The surface we want to cover is mostly loops, including one rich in proline and glycine, beside a helix that presents methionine, tryptophan and isoleucine. It belongs to a pyrroline-5-carboxylate reductase catalytic N-terminal domain-containing protein from Propionibacteriales.

Here is the target: MTSIGVLGTGVVGRTFAARLAELGVDVLVGARTAESPSLEPVAALGVRTGSFADAVAHAAVIVNATNGLHSIAALESVGAGALAGKTLIDVSNELQPVEGGYPKPLASTDDSLGQRIQAAFPDLRVVKSLNTMNCTVMVDPSIVEGDHVVFLSGDDAAAKDQARELLALLGWRPVQIIDLGGIDTAAAVEMTMSLWMRVTIARGSDAPRFNWAINSG

And here is our starting design, a three-helix minibinder of 69 residues: MDFEEMIQILKALGDFFGFDKKELEKSIKELRKLYEKIEKNGGGNSEKDQKKLEKLAYKKMKKMLDKIN

Co-folded model of the target and the binder:
């Protein structure tokens, strides 16, 4: 895996871009337009920048690091033709702020962003992954001790193999990767944000980074 | 939602997304200034004061989430 497109110029997108560049990947980070001011901090990392369409054209594997509330609009601006046959590794969370309450993940048992993206772009090979953890853990699993886990959800086996290649490049070992099945399983991982928030608050703001682990009896 | 819980939510979002620490601290400081102003003026009992705090916290939370883009 020698080139990757990254959608989104925020903290998650920049974290992926910086780490992938350190690992020798030819990265192109895309924004709404190639002239977006949000690309300035990304260009300072020494990576390629452009529009969303430029990032999609750049590689066979694309990381969606856009705000989950806006991911479909970003992909619509690229267009189904350019997306066809690509693998989209969706690391985003669709999280609605709430006045006087905890932010709300929008996934439910029968609905998820991953499912909606796959339905909107039938020829795009969507894989939901990595959305269950802090972005620094996504790109460097060594900062958390033990066999903590990352999930895969998607309908296309070859696309999930490409996701495994990205995960291995970032330092994830095969024992850490749990394939949940089809894209319909993305709802489960998208709902974890509620639990993550409660655990984080219960542990306190000075607690070390954490991730989920499966401990078998 | 009380003031400390609003702060904990902002910190948790900052931790999850790896947000700029200075920007996070600035947002918390602005919310704390409002809280302290309300407390200084007799504890700010009205529903209006509580809604003002919640609205500012909501604004800061939305700003942080929008920066994921």
């Amino acid at each position: 895996m020698t080139s990757i497109g990254v959608l989104g110029t925020g903290v998650v997108g920049r974290t992926f871009a910086a780490r992938l560049a350190e690992l020798g990947v030819d990265v192109l980070v895309g924004a709404r337009t190639a002239e977006s001011p949000s690309l300035e901090p990304v260009a300072a990392l020494g990576v390629r920048t452009g529009s969303f369409a430029d990032a999609v054209a750049h590689a066979a594997v694309i990381v969606n690091a856009t705000n989950g509330l806006h991911s479909i609009a970003a992909l619509e601006s690229v267009g189904a033709g350019a997306l066809a046959g690509k693998t989209l590794i969706d690391v985003s969370n669709e999280l609605q702020p709430v006045e006087g309450g905890y932010p709300k993940p929008l996934a439910s048992t029968d609905d998820s962003l991953g499912q909606r993206i796959q339905a909107a772009f039938p020829d795009l090979r969507v894989v939901k992954s990595l959305n269950t953890m802090n972005c620094t853990v996504m790109v460097d699993p060594s900062i958390v001790e033990g066999d903590h886990v990352v999930f895969l959800s998607g309908d296309d086996a070859a696309a999930k193999d490409q996701a495994r290649e990205l995960l291995a490049l970032l330092g994830w070992r095969p024992v850490q990767i749990i394939d949940l099945g089809g894209i319909d399983t993305a709802a489960a991982v998208e709902m974890t944000m509620s639990l993550w928030m409660r655990v984080t608050i219960a542990r306190g703001s000075d607690a070390p980074r954490f991730n989920w682990a499966i401990n078998s009896g | 939602m009380d003031f400390e819980e609003m702060i904990q939510i902002l910190k948790a979002l900052g931790d999850f997304f790896g947000f700029d620490k200075k920007e996070l601290e600035k947002s918390i400081k602005e919310l704390r200034k409002l809280y302290e102003k309300i407390e200084k003026n007799g504890g700010g009992n009205s529903e209006k004061d509580q809604k003002k705090l919640e609205k500012l916290a909501y604004k800061k939370m939305k700003k942080m989430l929008d920066k994921i883009n």

Every structure and outcome here is a model's prediction, with no experiment behind it. Helices 1 and 3 of the binder face the target, and each variant is built on the best design so far, the incumbent.

## Variant 1

We begin in helix 1 with L13H, D15L and F16Y. L13 rests on target P103 and M197, D15 makes a backbone hydrogen bond to target N134, and F16 nestles among target N93, M133, M193 and W196.

The sequence containing these replacements is predicted to bind far more loosely. No reliable pose emerges, so we can only infer that polar groups suit this largely greasy patch poorly.

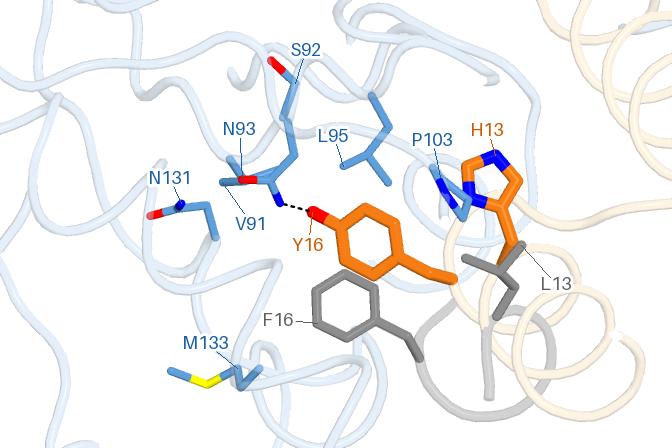
F16Y and L13H near target N93, L95, P103 and M133, with old side chains gray, new ones orange and target residues blue. Only one of the repeated predictions is pictured each time, with dashes for its possible hydrogen bonds; the description keeps to bonds found in a majority of the models.

## Variant 2

Next come F17G, K67A and N69Y. F17 leans on target L95, K67 has no lasting contact, and the terminal N69 touches target H70 and hydrogen-bonds through its backbone to target T9.

In silico, this set should raise affinity greatly, and it becomes the incumbent. Y69 settles among target V12, A65, T66, N67, S92 and N93, hydrogen-bonding to N93, while the backbone of A67 pairs with that of target V11. The tyrosine plausibly anchors the tail, and G17 may make room nearby, but we cannot divide the credit.

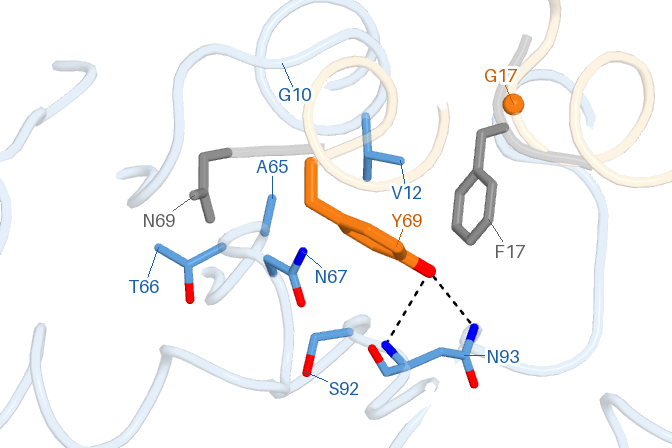
N69Y and F17G, with target G10, V12, N67 and N93.

## Variant 3

F3V, S46P and K59Q all replace residues with no steady partner on the target.

For this variant, the modelled interface binds about the same, so the incumbent stays. The new residues also make no lasting contact, which probably explains it.

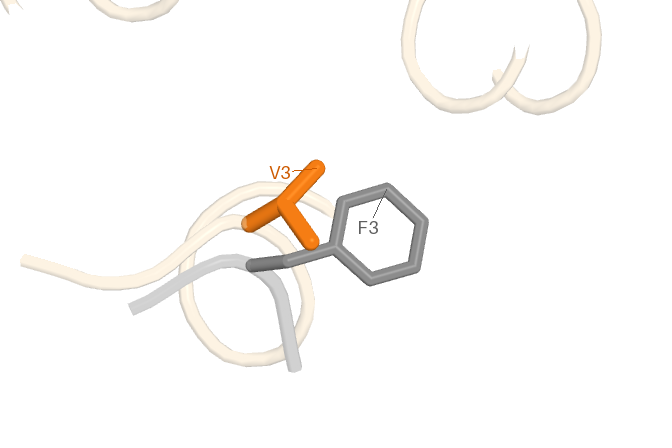
F3V, with no target residue close enough to draw.

## Variant 4

Now take Q8E, G18N and K51R. Q8 lies against target I201, G18 grazes target N134 and C135, and K51 brushes target E99.

The trio is essentially binding-neutral in the prediction. E8 keeps its partner, while N18 reaches target T136 and hydrogen-bonds to target R209. Notice that extra contacts need not bring a benefit.

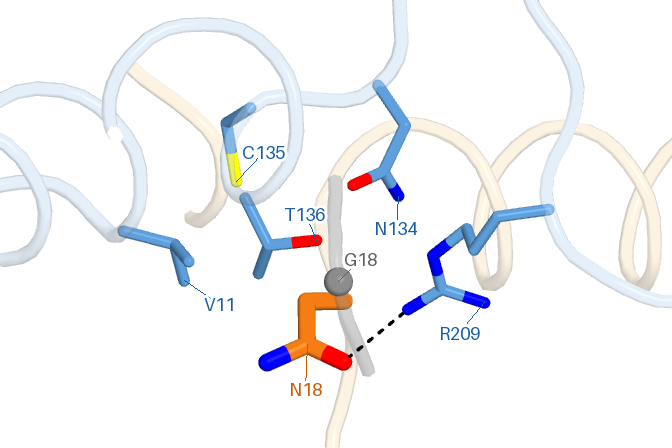
G18N beside target N134, T136 and R209.

## Variant 5

I9V, A12V and G17I all fall in helix 1. I9 touches target Y102 and M197, A12 meets target T200 and I201, and G17 skims target V11, N134 and C135.

With all three present, the binder's hold is expected to loosen sharply. V12 adds target M197 and I17 presses on target V11, but binder F16 loses target M133 and its backbone bond to target C135. Added bulk may be levering the helix out of place.

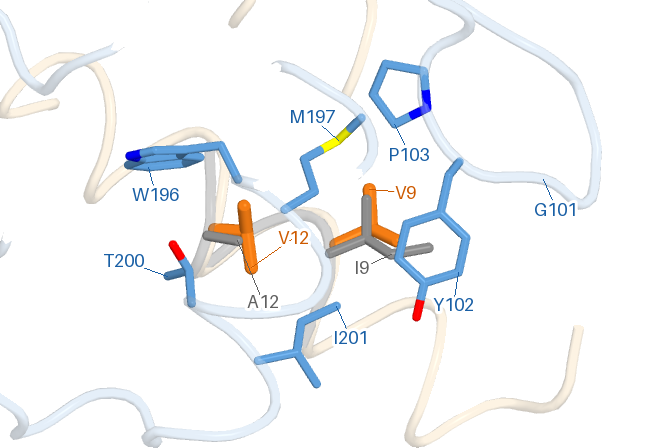
A12V and I9V, with target Y102, M197, T200 and I201.

## Variant 6

At the chain's ends we have M1V, A67K and I68W. M1 covers target G100 through Y102. The backbones of A67 and I68 both bond to target V11, and that of I68 also to target V12.

With these in place, predicted binding falls. Those backbone bonds survive and W68 reaches target L95 and M193, though binder I9 leaves target M197. The contacts offer no clear explanation.

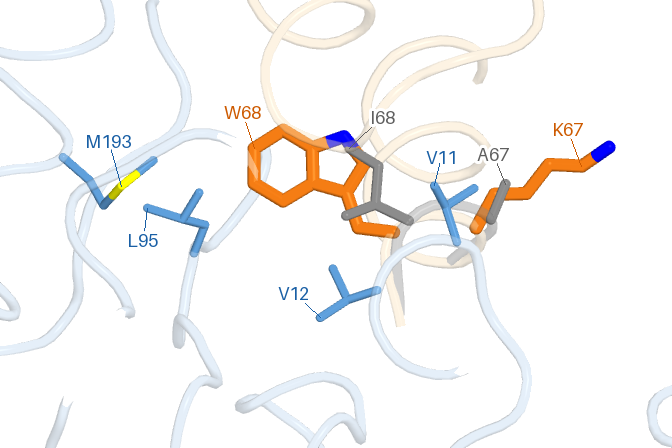
I68W and A67K near target V11, V12, L95 and M193.

## Variant 7

Consider Q8E, G17Y and I68V. Q8 touches target I201, G17 sits lightly by target V11, N134 and C135, and I68 pairs its backbone with target V11 and V12.

This sequence is computed to bind much more loosely. Y17 reaches target L95, but hydrogen bonds disappear between binder F16 and target C135, and between binder D66 and target N67. Again, a side chain at position 17 may disturb its neighbour.

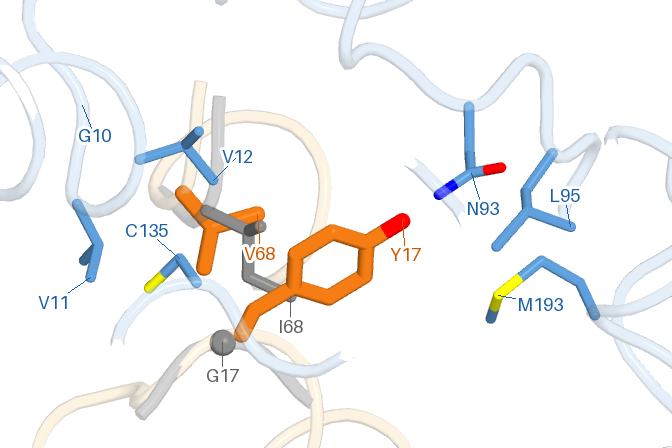
I68V and G17Y, with target V11, V12, L95 and C135.

## Variant 8

Here we make M1F, L13F and A67G. M1 lies along target G100 through Y102, L13 spans target P103 and M197, and A67 bonds to the backbone of target V11.

In silico, these should lower affinity substantially. F13 trades target P103 for L95, M193 and W196, while binder Q8 and A12 leave target I201. That pattern suggests a shifted helix, perhaps pushed by the larger ring.

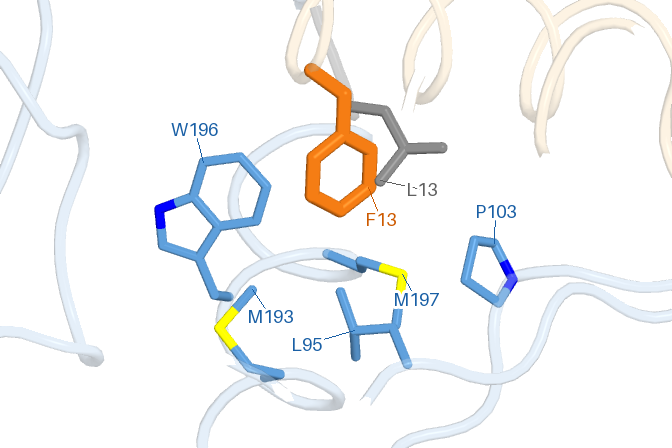
L13F among target L95, P103, M193, W196 and M197.

## Variant 9

What about E5D, F16L and I68W? E5 hydrogen-bonds to target Y102, F16 sits against target M133, M193 and W196, and I68 holds the backbone of target V11 and V12.

For this variant, the predicted interface binds far worse. D5 scarcely reaches its partner, L16 loses target M133 and the backbone bonds to target N134 and C135, and W68 has no stable contact. The damage appears spread over several sites.

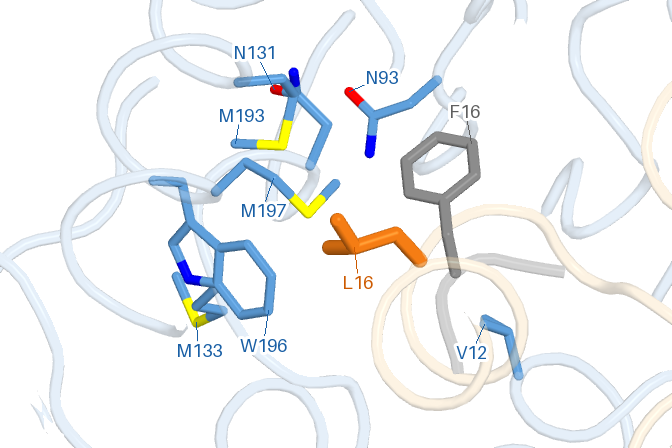
F16L near target M133, M193 and W196, with the old binder laid onto the new pose.

## Variant 10

We turn to L13A, K62Y and A67G. L13 contacts target P103 and M197, K62 rests on target P97, and A67 shares a backbone bond with target V11.

The combination is a heavy predicted loss for binding, and the binder cannot be placed reliably. Trimming L13 may leave a hydrophobic gap, and glycine may fray the end of helix 3.

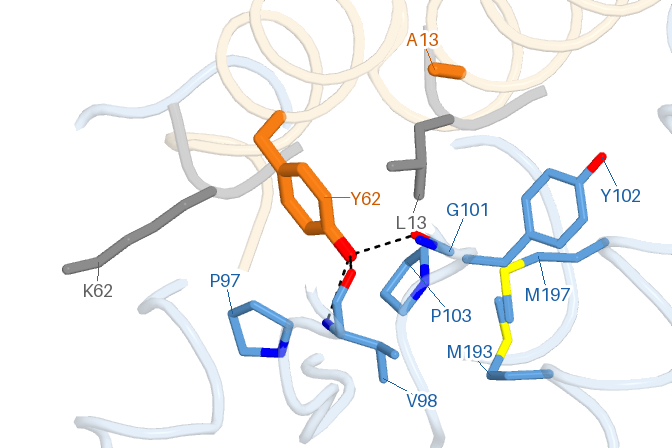
K62Y and L13A, with target P97, P103 and M197.

## Variant 11

Now try E5Q, F16H and Y58V. E5 bonds to target Y102, F16 occupies the patch around target W196, and Y58 lies across target P97, V98 and E99.

Provided all three are present, the modelled hold loosens. Q5 loses its contact, while V58 keeps the same partners. H16 still meets target M193 and W196 and hydrogen-bonds to target N93 and M133, but polar bonds may not repay the loss of a buried phenyl ring.

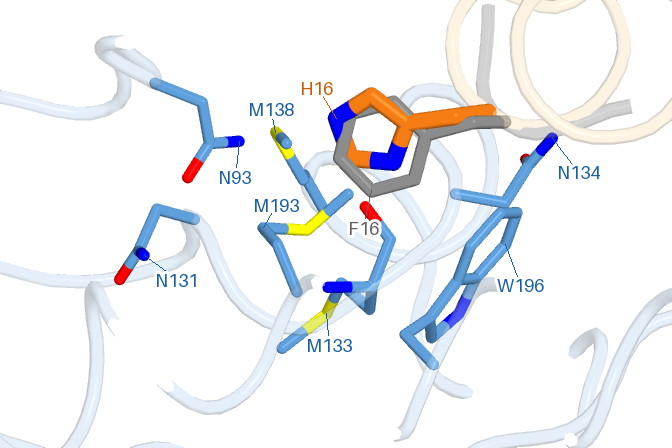
F16H among target N93, M133, M193 and W196.

## Variant 12

A67F, I68V and Y69N rewrite the tail. A67 and I68 supply backbone bonds at target V11 and V12, and Y69 fills the pocket beside target N93.

With these in place, computed binding falls steeply. N69 retains only target N67, and the backbone bonds to target V11 vanish. This supports the tyrosine as an anchor, although its neighbours change too.

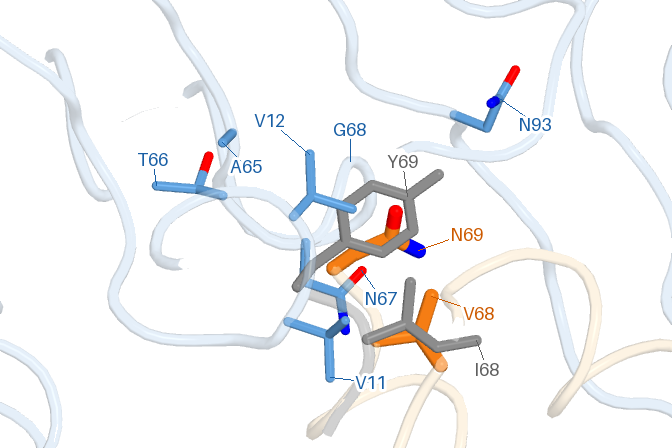
Y69N and I68V, with target V11, V12, N67 and N93.

## Variant 13

Next are Q8R, G17S and M61L. Q8 meets target I201, G17 just brushes target V11, N134 and C135, and M61 touches target P97 and P103.

The sequence carrying them is predicted to bind far more loosely. Each new residue keeps the old partners, yet binder F16 loses target M133 and its bond to target C135. Even serine may be too much at position 17, though it isn't tested alone.

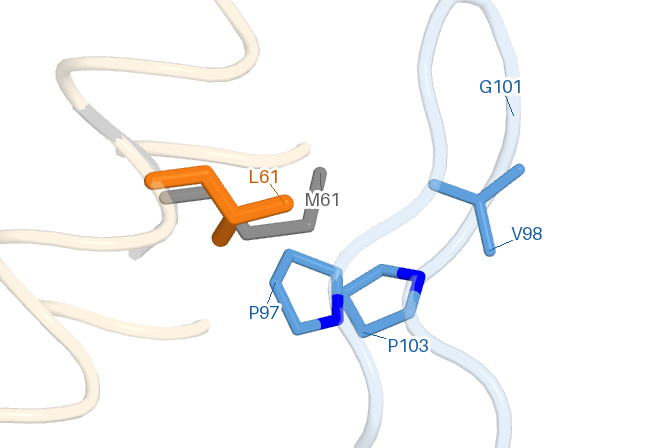
M61L beside target P97 and P103.

## Variant 14

Take E36D, K51R and Y58A. E36 is off the interface, K51 grazes target E99, and Y58 covers target P97 through E99.

In silico, these should leave affinity about where it is. A58 keeps only target E99, which binder K55 now touches too. The ring at position 58 seems dispensable, but the incumbent stays.

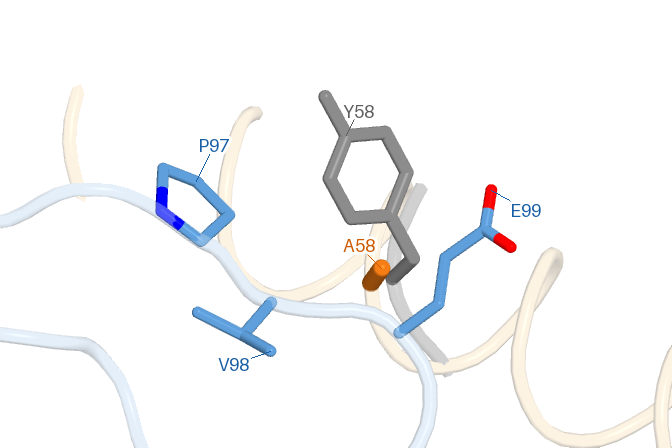
Y58A, with target P97, V98 and E99.

## Variant 15

Y58A now comes with M61Q and K62E. All three old residues touch target P97, with Y58 extending to target V98 and E99, and M61 to target P103.

This set is a predicted gain for binding, and we carry it forward. Q61 stays against both prolines and adds hydrogen bonds to the backbone of target V98 and G101. E62 keeps target P97, and A58 touches target E99. An amide suits exposed loop backbone, which may help, but its share is not isolated.

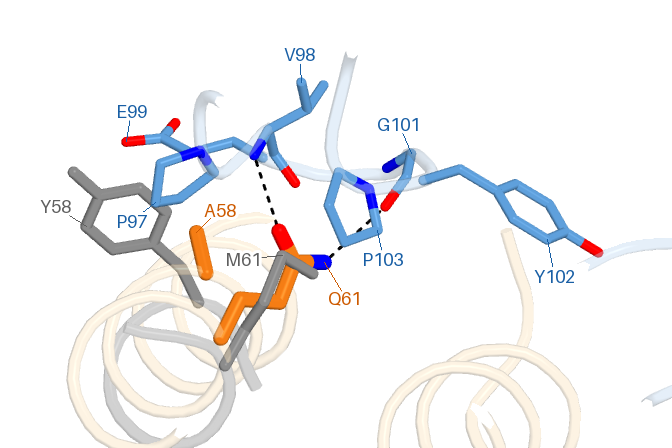
M61Q and Y58A along target P97, V98, E99, G101 and P103.

## Variant 16

On this incumbent we make I9V, Y35H and Q61M. I9 touches target Y102 and P103, Y35 has no steady contact, and Q61 bonds to target V98 and G101.

For this variant, the computed interface binds much as before. V9 loses target P103 and M61 gives up the hydrogen bonds, while binder E5 gains one to target Y102. Either the changes offset each other, or glutamine matters less than its contacts suggest.

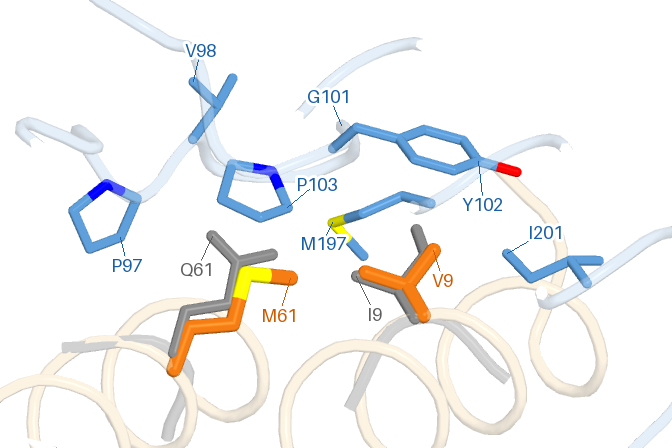
Q61M and I9V, with target V98, G101, Y102 and P103.

## Variant 17

Here are N45D, K51R and L65I. Of the old residues, only L65 engages the target, at its L95 and P97.

With these present, the binder's grip is expected to stay about the same. I65 keeps target L95 but loses target P97, so a similar hydrophobic side chain appears tolerable.

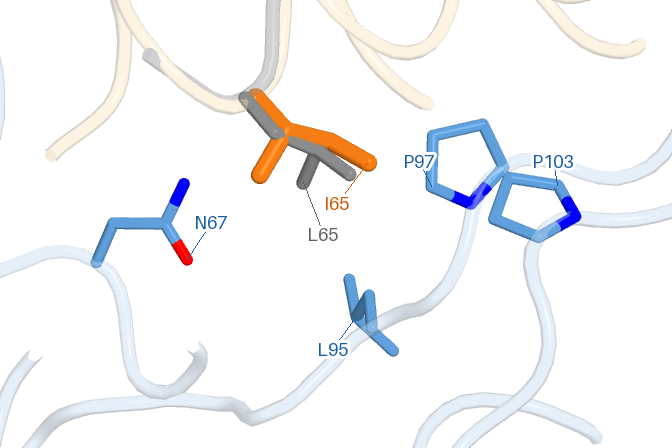
L65I near target L95 and P97.

## Variant 18

M6L, G43T and Q50N replace residues that make no lasting target contact.

With these in place, predicted binding stays roughly level. L6 only grazes target G100 and the other two remain uninvolved. Binder F16 loses its backbone bond to target C135, so that loss alone probably cannot explain the earlier setbacks.

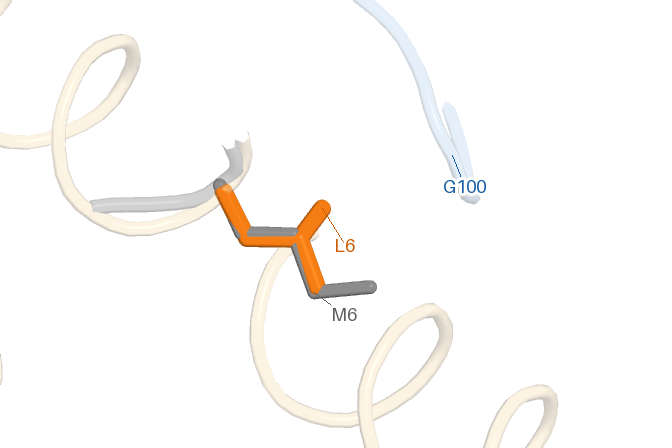
M6L beside target G100.

## What the target asks for

Our best design is variant 15, carrying F17G, K67A and N69Y together with Y58A, M61Q and K62E. It is predicted to bind far better than the start, with a confidently modelled interface.

Its sequence is: MDFEEMIQILKALGDFGGFDKKELEKSIKELRKLYEKIEKNGGGNSEKDQKKLEKLAAKKQEKMLDAIY

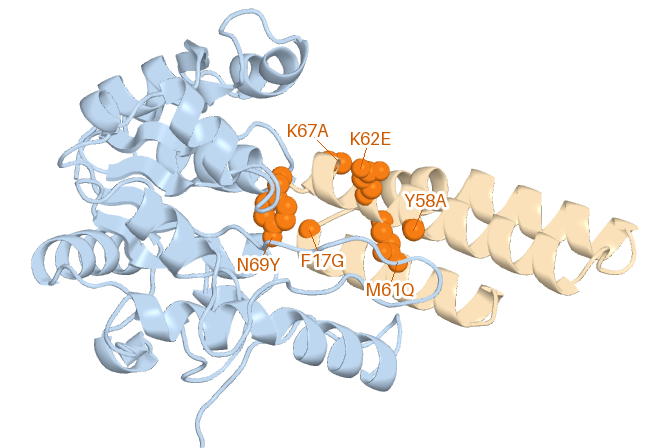
The final complex, with the target pale blue, the binder pale orange and side chains that differ from the start as orange spheres.

Remembering that replacements always come in groups here, what do the predictions favor? In helix 1, they favor a close hydrophobic fit: leucine at 13 against target P103 and M197, phenylalanine at 16 against target M133, M193 and W196, and small neighbours, alanine at 12 and glycine at 17. At the tail, they favor tyrosine at 69 reaching target N93, with A67 and I68 presenting their backbones at target V11 and V12.

Along the target's loop around P97 there is more freedom. The favored binder combination is A58, Q61 and E62, but methionine at 61 and either leucine or isoleucine at 65 appear acceptable. Changes away from the interface offer little. The predictions steer us away from resizing position 13, putting polar or smaller residues at 16, adding any side chain at 17, replacing I68, or giving up the tyrosine at 69.